The starting design was an antibody Fv directed at a TIGR01244 family phosphatase from Hyphomicrobiales.

Target sequence: MTTGVDRGLPADMREIGESFAVSGQISLAHVRAIADAGFSVIICNRPDGEAPDQPGAAQIETEARRLGLAFHYIPVFHSGLTSENVEATRRAVSQADGPIFAYCRSGARSSNLHALTMS

Starting design: VH: EVQLVESGGALVQPGRSLRLSCAASGFDLEYQRMHWVRQAPGKGLEWVSGIYGNNVFGGYADSVKGRFTISRDNAKNSLYLQVNSLRAEDTALYYCVKPHPRRPNPINEKIQNSYWGQGTLVTVSS VL: DIVMTQFPLSLPVTPGEPASISCRSSQSLLVISGKNFLDWYLQKPGQSPQLLIYLGSNRASGVPDRFSGSGSGTDFTLKISRVEAEDVGVYYCMQNIRGLTFGQGTRLEIK

The two are predicted to dock like this:
């Protein structure tokens, strides 16, 4: 059985809905694996600057665009989820024509935002 | 009602250029995976190009790479294909295509189908 | 590039009899979500292609239940349980992972 790791996907990726997966921080190399796995959309929920070695959202976006993925920067700060986060996520989900991959530092904020948006 | 309407096809000599257009109505084409597919007379369907995500990035079949450019204008809800350096083998009916989504969308039912236009004919002849 | 191969390319059928069309992909179309990114189209003479089956096995809206899709990974089958005169045309399988790649087409004819 082929796993996400065998396809080059983040080891901590987990599906939280049929067509919605989350993980912690991704690398540029992961973006290709995400595209090849059949995802259509990347959502970045991690604000730039949380760690010194963190790839910027713009770097991930550039690679996502090169590979034909939609990209949304919807930063969730430690101060908590906002109504703007929910509305932006709702717009992204409404427009998606394929599976969605969202990330933050660990995937927890991405998972929580999804749960709130879909409730 | 969702519609895709292509235009811009013509009879042209080899080496000339055309701009094909596809007007979308009934849904927003922004962020949709949109494609051009062509069919030469009496032949099968051949993918030409696709435009994905929220940017102007496009993928291209090897037979057209470097000569064709896909783009879209979200304000006009329109998809374009610039076809340069046309050759006889580019003669075909060119379709604008939105394939069926690769997931159920619980929020937007308008995109839960496949849409094809009627095609626009490009004929390249000396 | 993903290569799609259909078999047979020509399919003469007596009305009322079943028909079966095979499609093979050069790589797996089964993505991590458990969906197969494989669609089936019918192109009737003089018309744009119309969707029959999406994501391997789901019948599109308005498509009669005599059409069914099966298979997974690299091998897929379209079946018509009882062919009717209106089913004449060219059938295409199509992958939707990277670009759109079509099989060569299967021409179904009434004999």
């Amino acid at each position: 059985m082929t796993t996400g790791v065998d396809r080059g996907l983040p080891a901590d990726m987990r599906e939280i809905g049929e067509s919605f997966a989350v993980s912690g921080q991704i690398s540029l190399a992961h973006v290709r694996a995400i595209a090849d796995a059949g995802f259509s959309v990347i959502i970045c929920n991690r604000p730039d600057g949380e760690a010194p070695d963190q790839p910027g959202a713009a770097q991930i976006e550039t690679e996502a665009r090169r590979l034909g993925l939609a990209f949304h920067y919807i930063p969730v700060f430690h101060s908590g989820l906002t109504s703007e986060n929910v509305e932006a996520t709702r717009r992204a989900v409404s427009q998606a024509d394929g599976p969605i991959f969202a990330y933050c530092r660990s995937g927890a904020r991405s998972s929580n935002l999804h749960a709130l948006t879909m409730s | 009602e969702v519609q895709l309407v292509e235009s811009g096809g013509a009879l042209v000599q080899p080496g000339r250029s055309l701009r094909l257009s596809c007007a979308a109505s009934g849904f927003d084409l922004e962020y949709q995976r949109m494609h051009w597919v062509r069919q030469a007379p009496g032949k099968g369907l051949e993918w030409v190009s696709g435009i994905y995500g929220n940017n102007v990035f496009g993928g291209y079949a090897d037979s057209v790479k470097g000569r064709f450019t896909i783009s879209r204008d979200n304000a006009k809800n329109s998809l374009y294909l610039q076809v340069n350096s046309l050759r006889a083998e580019d003669t075909a009916l060119y379709y604008c295509v939105k394939p069926h989504p690769r997931r159920p969308n619980p929020i937007n039912e308008k995109i839960q189908n496949s849409y094809w236009g009627q095609g626009t004919l490009v004929t390249v002849s000396s | 590039d993903i290569v799609m191969t259909q078999f047979p390319l020509s399919l003469p059928v007596t009305p009322g009899e079943p028909a079966s069309i095979s499609c093979r992909s050069s790589q797996s179309l089964l993505v991590i979500s458990g969906k197969n990114f494989l669609d089936w189209y019918l192109q009737k003479p003089g018309q744009s292609p119309q969707l029959l089956i999406y994501l391997g096995s789901n019948r599109a809206s308005g498509v009669p239940d005599r059409f069914s899709g099966s298979g997974s990974g690299t091998d897929f089958t379209l079946k018509i349980s009882r062919v009717e005169a209106e089913d004449v045309g060219v059938y295409y399988c199509m992958q939707n992972i990277r670009g759109l790649t079509f099989g060569q087409g299967t021409r179904l004819e009434i004999k």

Binder residues carry the prefix H: (heavy chain) or L: (light chain), and target residues have none. Numbering runs sequentially along each chain. All structures and binding outcomes here came from computation, not experiment.

CDR-H3 lay along the target's Val93 to Pro99 stretch, where a helix runs into a loop, and H:Arg102 reached across to hydrogen bond with Gly38, Phe39 and Ser40. CDR-H1 met Gln95 and Asp97, and CDR-H2 rested near Gly68. CDR-L1 covered Ala37 to Phe39, with L:Lys35 forming a salt bridge to Glu18.

## Candidate 1

Replacing H:asparagine 108 with valine and H:isoleucine 111 with phenylalanine was predicted to make the binder less potent than the starting design. In CDR-H3, H:Asn108 had hydrogen bonded to the Ser94 backbone, while H:Ile111 had grazed Ser94 to Asp97. The variant could not be placed reliably, so neither replacement could be singled out.

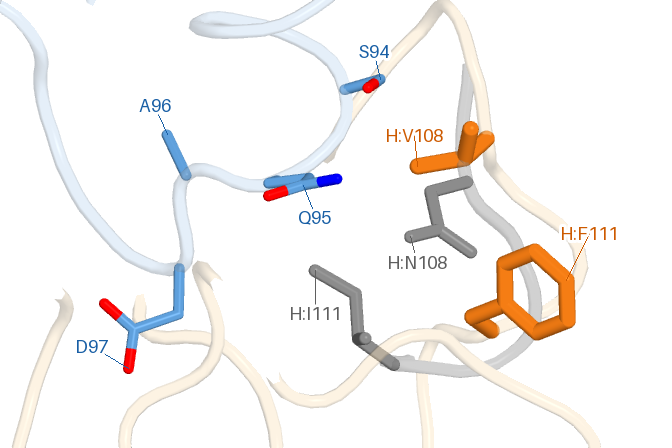
H:Asn108 to valine and H:Ile111 to phenylalanine near Ser94 to Asp97, with old side chains gray, new ones orange and target residues blue. Here and below, any dashes link polar atoms that lie close in one sampled model; the text counts only contacts that most of the models share.

## Candidate 2

With H:asparagine 108 to isoleucine alone, the predicted grip on the target loosened. Again no trustworthy pose emerged. Like valine, isoleucine is branched and has no amide to offer the Ser94 backbone, which suggested that this helix end suits a polar neighbor.

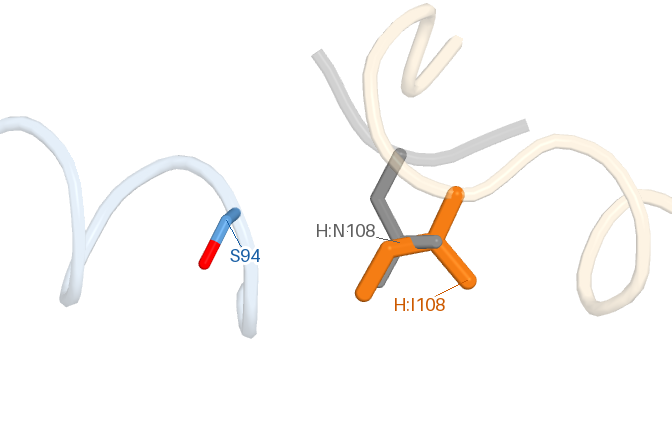
H:Asn108 to isoleucine beside Ser94.

## Candidate 3

Relative to the running best, L:phenylalanine 37 to tyrosine seemed to favor complex formation in the model. This CDR-L1 ring had lain against Gly38 and Pro99. Tyrosine kept the Gly38 contact and added a hydrogen bond to its backbone, plausibly through the new hydroxyl. Elsewhere, H:Arg33 gained a salt bridge to Asp97, while H:Arg102 lost its bond to Gly38. The replacement was carried forward.

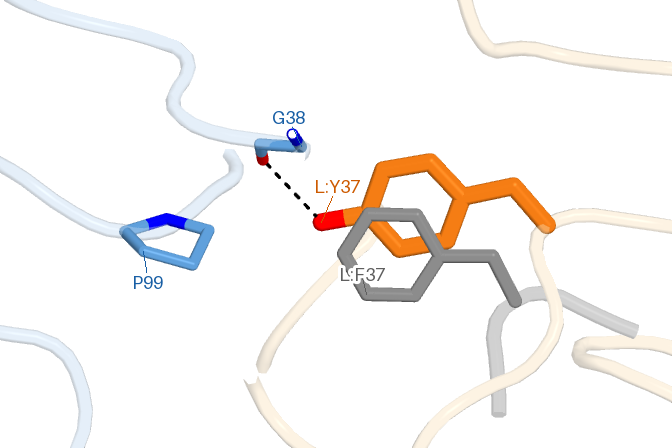
L:Phe37 to tyrosine beside Gly38 and Pro99.

## Candidate 4

L:arginine 98 to threonine was computed to leave the binder about as potent as the running best, which stayed in place. The CDR-L3 arginine had formed a salt bridge with Asp36 but also sat near the like-charged Arg32. Threonine made no lasting contact, and the pose shifted. Losing an attraction and a repulsion together may have evened out.

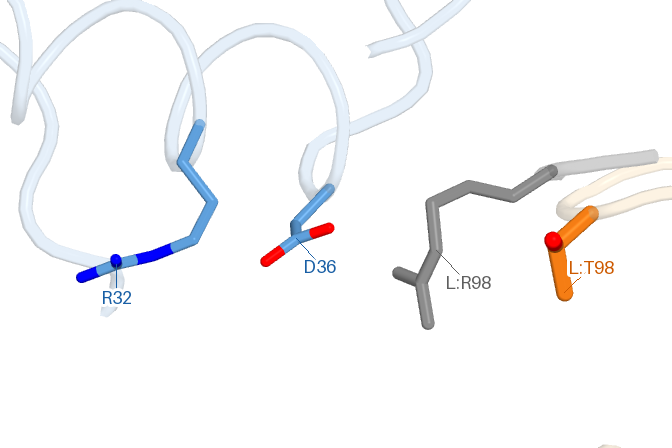
L:Arg98 to threonine near Arg32 and Asp36.

## Candidate 5

The modelled grip of the L:tyrosine 37 to threonine variant loosened. Both the packing against Gly38 and the hydrogen bond to it disappeared, and H:Arg103 lost its bonds along Ala96 to Gly98. Threonine also has a hydroxyl, but probably cannot reach Gly38 without the ring's length.

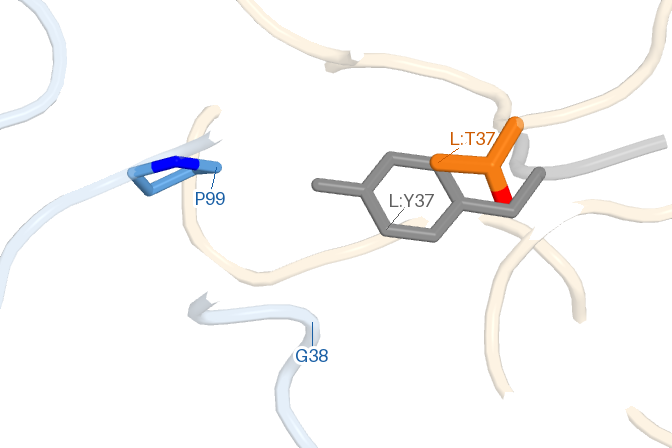
L:Tyr37 to threonine near Gly38 and Pro99.

## Candidate 6

Together, H:tyrosine 31 to phenylalanine and H:arginine 102 to tyrosine were predicted to strongly disfavor complex formation. H:Tyr31 had leaned on Gln95, and H:Arg102 had hydrogen bonded to Ser40 and paired backbones with Asp97. No dependable pose was found. A stiff ring may be a poor substitute for a flexible, charged hydrogen bond donor, though that replacement was not tested alone.

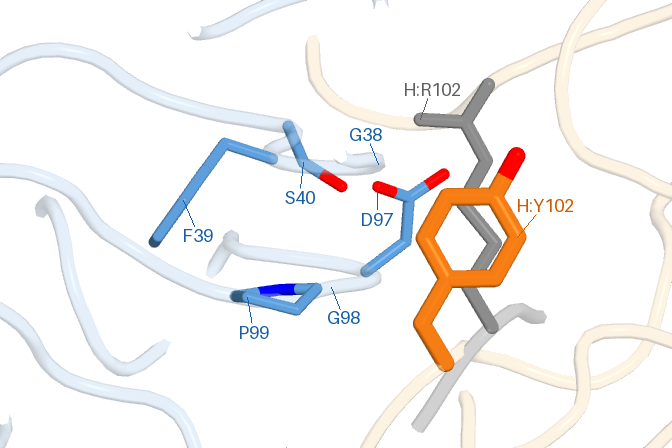
H:Arg102 to tyrosine among Gly38 to Ser40 and Asp97 to Pro99.

## Candidate 7

H:glycine 58 to serine left predicted potency roughly level with the running best and was not kept. Neither residue at this CDR-H2 position engaged the target. H:Arg103 lost its contacts with Ala96 and its backbone pairing with Asp97, at no evident cost.

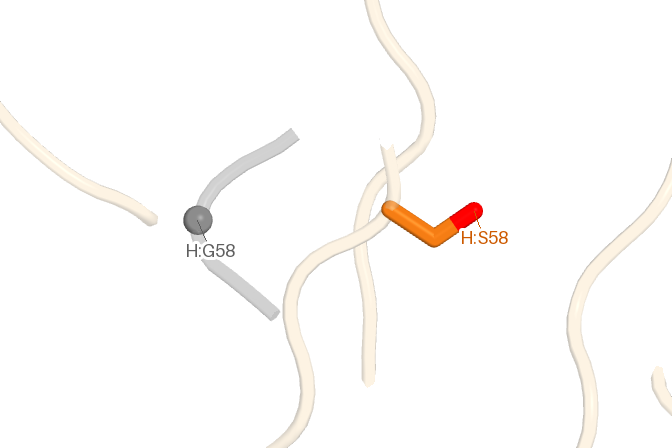
H:Gly58 to serine, with the old binder laid onto the new pose and no target residue close enough to draw.

## Candidate 8

With H:glycine 58 to phenylalanine, the computed grip loosened. The ring found no target partner, and the contacts did not explain the decline: H:Arg103 lost its pairing with Asp97, but that had also happened with serine. Perhaps the position accommodates only small residues.

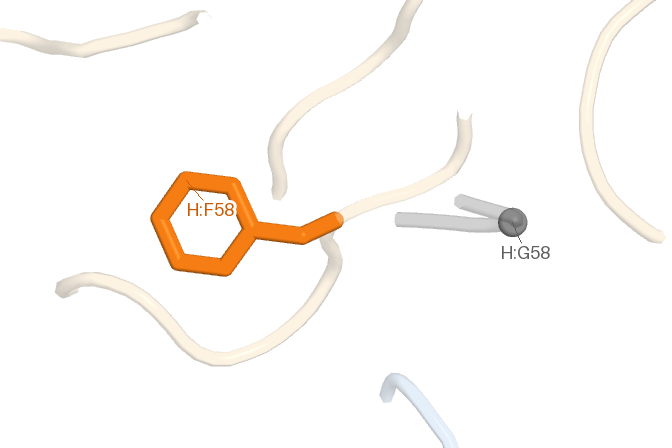
H:Gly58 to phenylalanine, with the old binder laid onto the new pose and no target residue close enough to draw.

## Candidate 9

H:asparagine 55 to serine with H:phenylalanine 57 to threonine seemed to leave modelled complex formation unaffected. Serine still touched the helix residue Arg65 but lacked the asparagine's hydrogen bond to it. H:Phe57 had no stable contact in the running best, and threonine only brushed Arg65. This edge of CDR-H2 appeared tolerant, and neither replacement was kept.

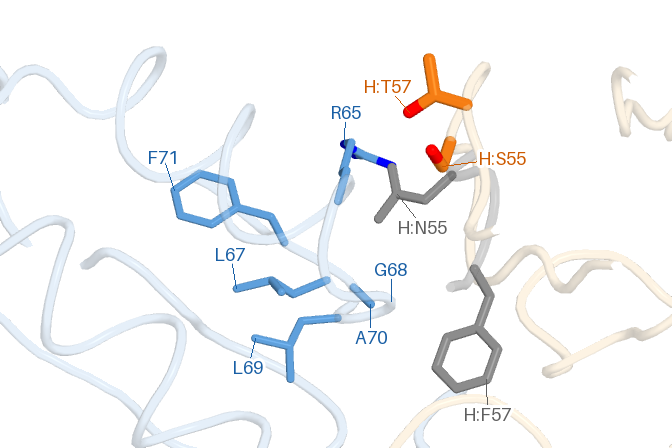
H:Asn55 to serine and H:Phe57 to threonine near Arg65 and Leu67 to Phe71.

## Candidate 10

L:arginine 98 to asparagine was predicted to give a binder about as potent as the running best. Like threonine, the neutral side chain gave up both the Asp36 salt bridge and the proximity to Arg32. This supported the idea that a positive charge gains little beside such a mixed patch. The arginine stayed.

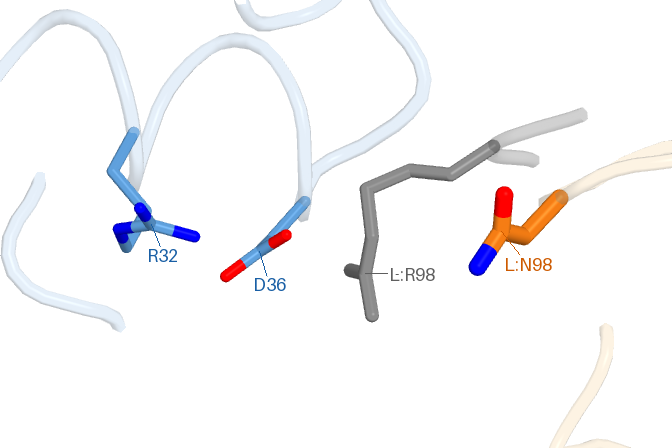
L:Arg98 to asparagine near Arg32 and Asp36.

## Candidate 11

The predicted grip of the variant with H:tyrosine 31 to serine and H:arginine 102 to alanine loosened. Serine still met Gln95, and alanine kept the backbone pairing with Asp97, which needs no side chain. The hydrogen bond to Ser40 was gone, as was the one from H:Arg33 to Gly68. The missing arginine was a plausible cause, but the smaller residue at H:31 could have contributed.

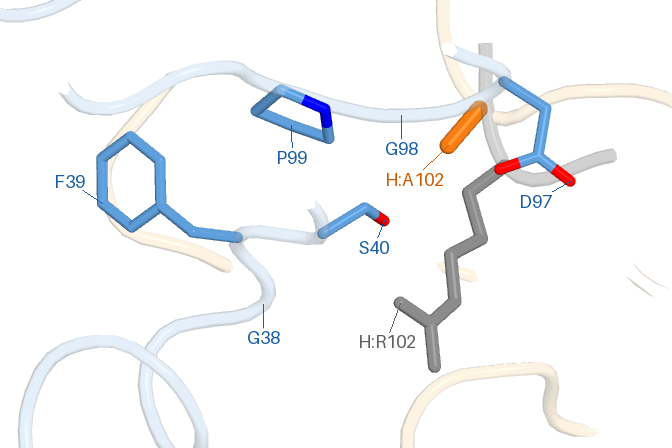
H:Arg102 to alanine among Gly38 to Ser40 and Asp97 to Pro99.

## Candidate 12

In the model, H:phenylalanine 57 to tyrosine neither favored nor disfavored complex formation, and it was not kept. Neither ring held a contact with the target. Unlike the hydroxyl added at L:37, this one apparently had no partner within reach.

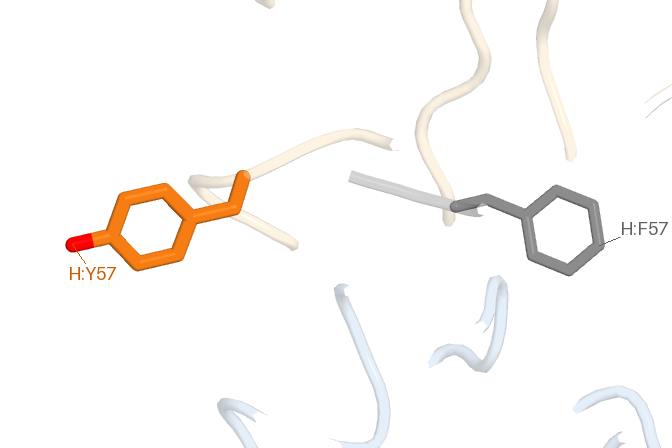
H:Phe57 to tyrosine, with the old binder laid onto the new pose and no target residue close enough to draw.

## Candidate 13

L:tyrosine 37 to arginine was predicted to make the binder far less potent than the running best. The tyrosine had packed against Gly38 and bonded to its backbone, whereas the variant had no credible placement. Arginine is long and donates hydrogen bonds, so this result and the threonine's suggested that the aromatic ring itself mattered.

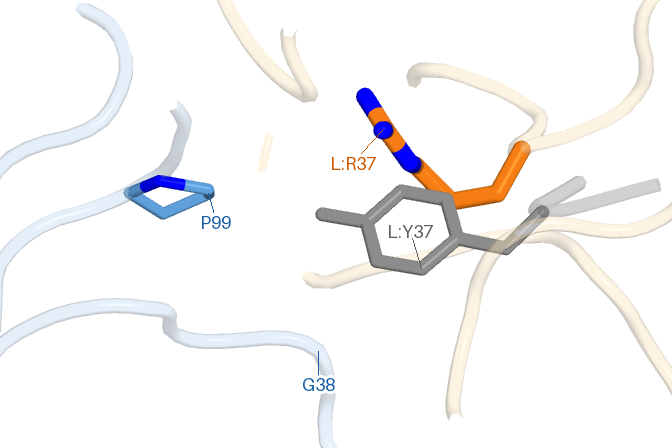
L:Tyr37 to arginine near Gly38 and Pro99.

## Candidate 14

With H:asparagine 54 to glycine and L:serine 33 to phenylalanine, the predicted grip tightened greatly. H:Asn54 had only skimmed Arg65, and glycine made no contact. L:Ser33 had contributed no stable contact, but the new CDR-L1 ring settled against Glu15, Glu18, Ser19, Phe20, Phe39 and Pro99. The pose shifted, and H:Tyr52 came against Asp97.

Burying a ring in this partly hydrophobic patch was the likeliest explanation, although no variant separated the replacements. Both were carried forward.

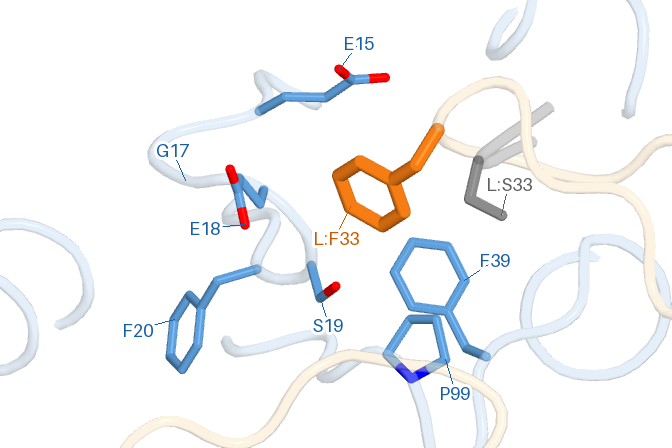
L:Ser33 to phenylalanine among Glu15, Gly17 to Phe20, Phe39 and Pro99.

## Candidate 15

Relative to the running best, H:proline 101 to lysine with H:arginine 102 to phenylalanine was computed to sharply disfavor complex formation. Lysine touched Asp97, as proline had, but formed no salt bridge. Phenylalanine lay against Ser19 and Pro99, abandoning the arginine's bonds to Ser40 and Asp97. H:Asn105 also lost its bonds to Val93 and Ala96. The new packing apparently could not make up for these polar contacts, and removing proline may also have relaxed the loop.

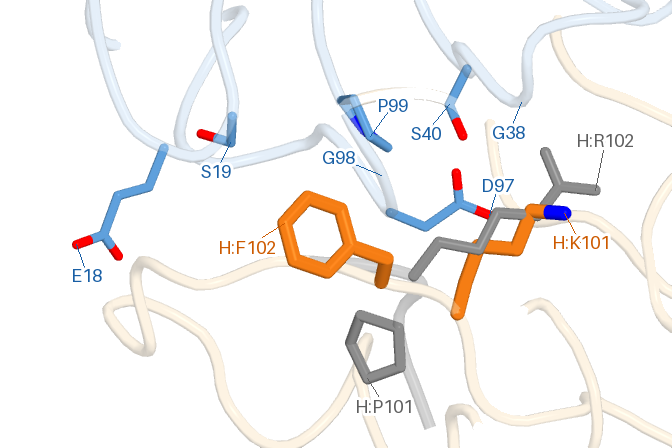
H:Pro101 to lysine and H:Arg102 to phenylalanine near Ser19, Ser40, Asp97 and Pro99.

## Candidate 16

L:lysine 35 to leucine was predicted to make the binder more potent than the running best. By then, this CDR-L1 lysine no longer held its original salt bridge to Glu18. Leucine lightly touched Ser19 and Pro99, while H:Asn105 gained a hydrogen bond to Glu18 and H:Arg102 regained one to Gly38. Removing an unpaired charge may have helped these neighbors settle. The replacement was kept.

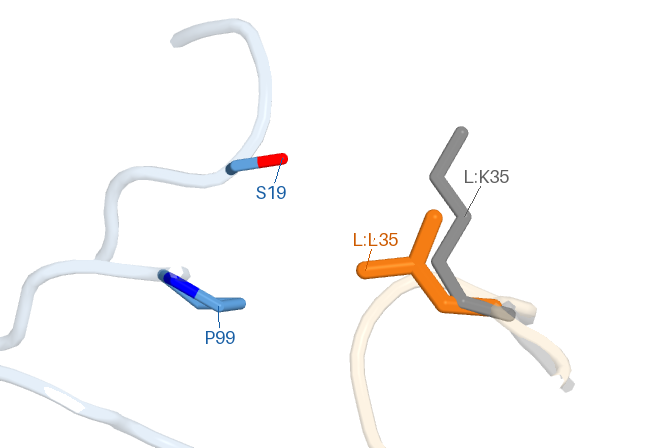
L:Lys35 to leucine beside Ser19 and Pro99.

## The final design

Candidate 16 was the best overall, with a confidently modelled interface and far stronger predicted binding than the start. It carried H:asparagine 54 to glycine, L:serine 33 to phenylalanine, L:lysine 35 to leucine and L:phenylalanine 37 to tyrosine.

Final sequence: VH: EVQLVESGGALVQPGRSLRLSCAASGFDLEYQRMHWVRQAPGKGLEWVSGIYGGNVFGGYADSVKGRFTISRDNAKNSLYLQVNSLRAEDTALYYCVKPHPRRPNPINEKIQNSYWGQGTLVTVSS VL: DIVMTQFPLSLPVTPGEPASISCRSSQSLLVIFGLNYLDWYLQKPGQSPQLLIYLGSNRASGVPDRFSGSGSGTDFTLKISRVEAEDVGVYYCMQNIRGLTFGQGTRLEIK

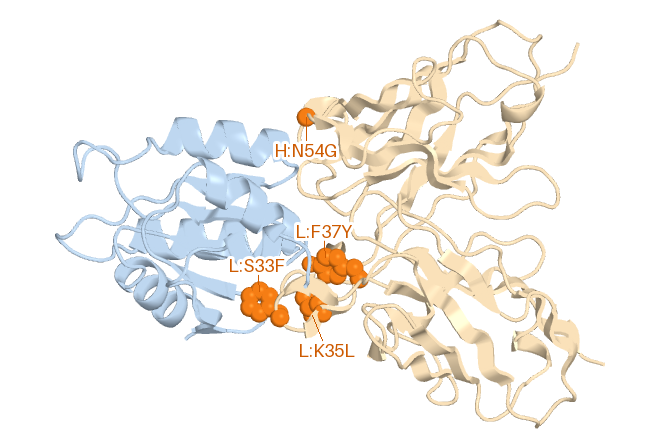
The whole final complex, with the target pale blue, the binder pale orange and side chains that differ from the start as orange spheres.

## What the target wants

The predictions favored a binder that paired hydrogen bonds to the target's loop backbones with well-placed aromatic rings. At L:37 they preferred tyrosine, which both covered Gly38 and bonded to it. The best design also had phenylalanine at L:33, filling the patch around Phe20, Phe39 and Pro99, although that gain came jointly with glycine at H:54. Nearby, leucine suited L:35 better than an unpaired lysine.

On the heavy chain, the predictions favored keeping H:Arg102, which linked Gly38 to Ser40 with Asp97, and H:Asn108 beside Ser94. Every candidate that replaced the arginine fared worse, though each carried a second replacement. H:Arg33 also held Asp97, Ser40 and Gly68 in the final model, but was never varied.

The predictions argued against threonine or arginine at L:37, branched hydrophobic residues at H:108 and a bulky ring at H:58. The replacements tried at H:55, H:57 and L:98 made little predicted difference.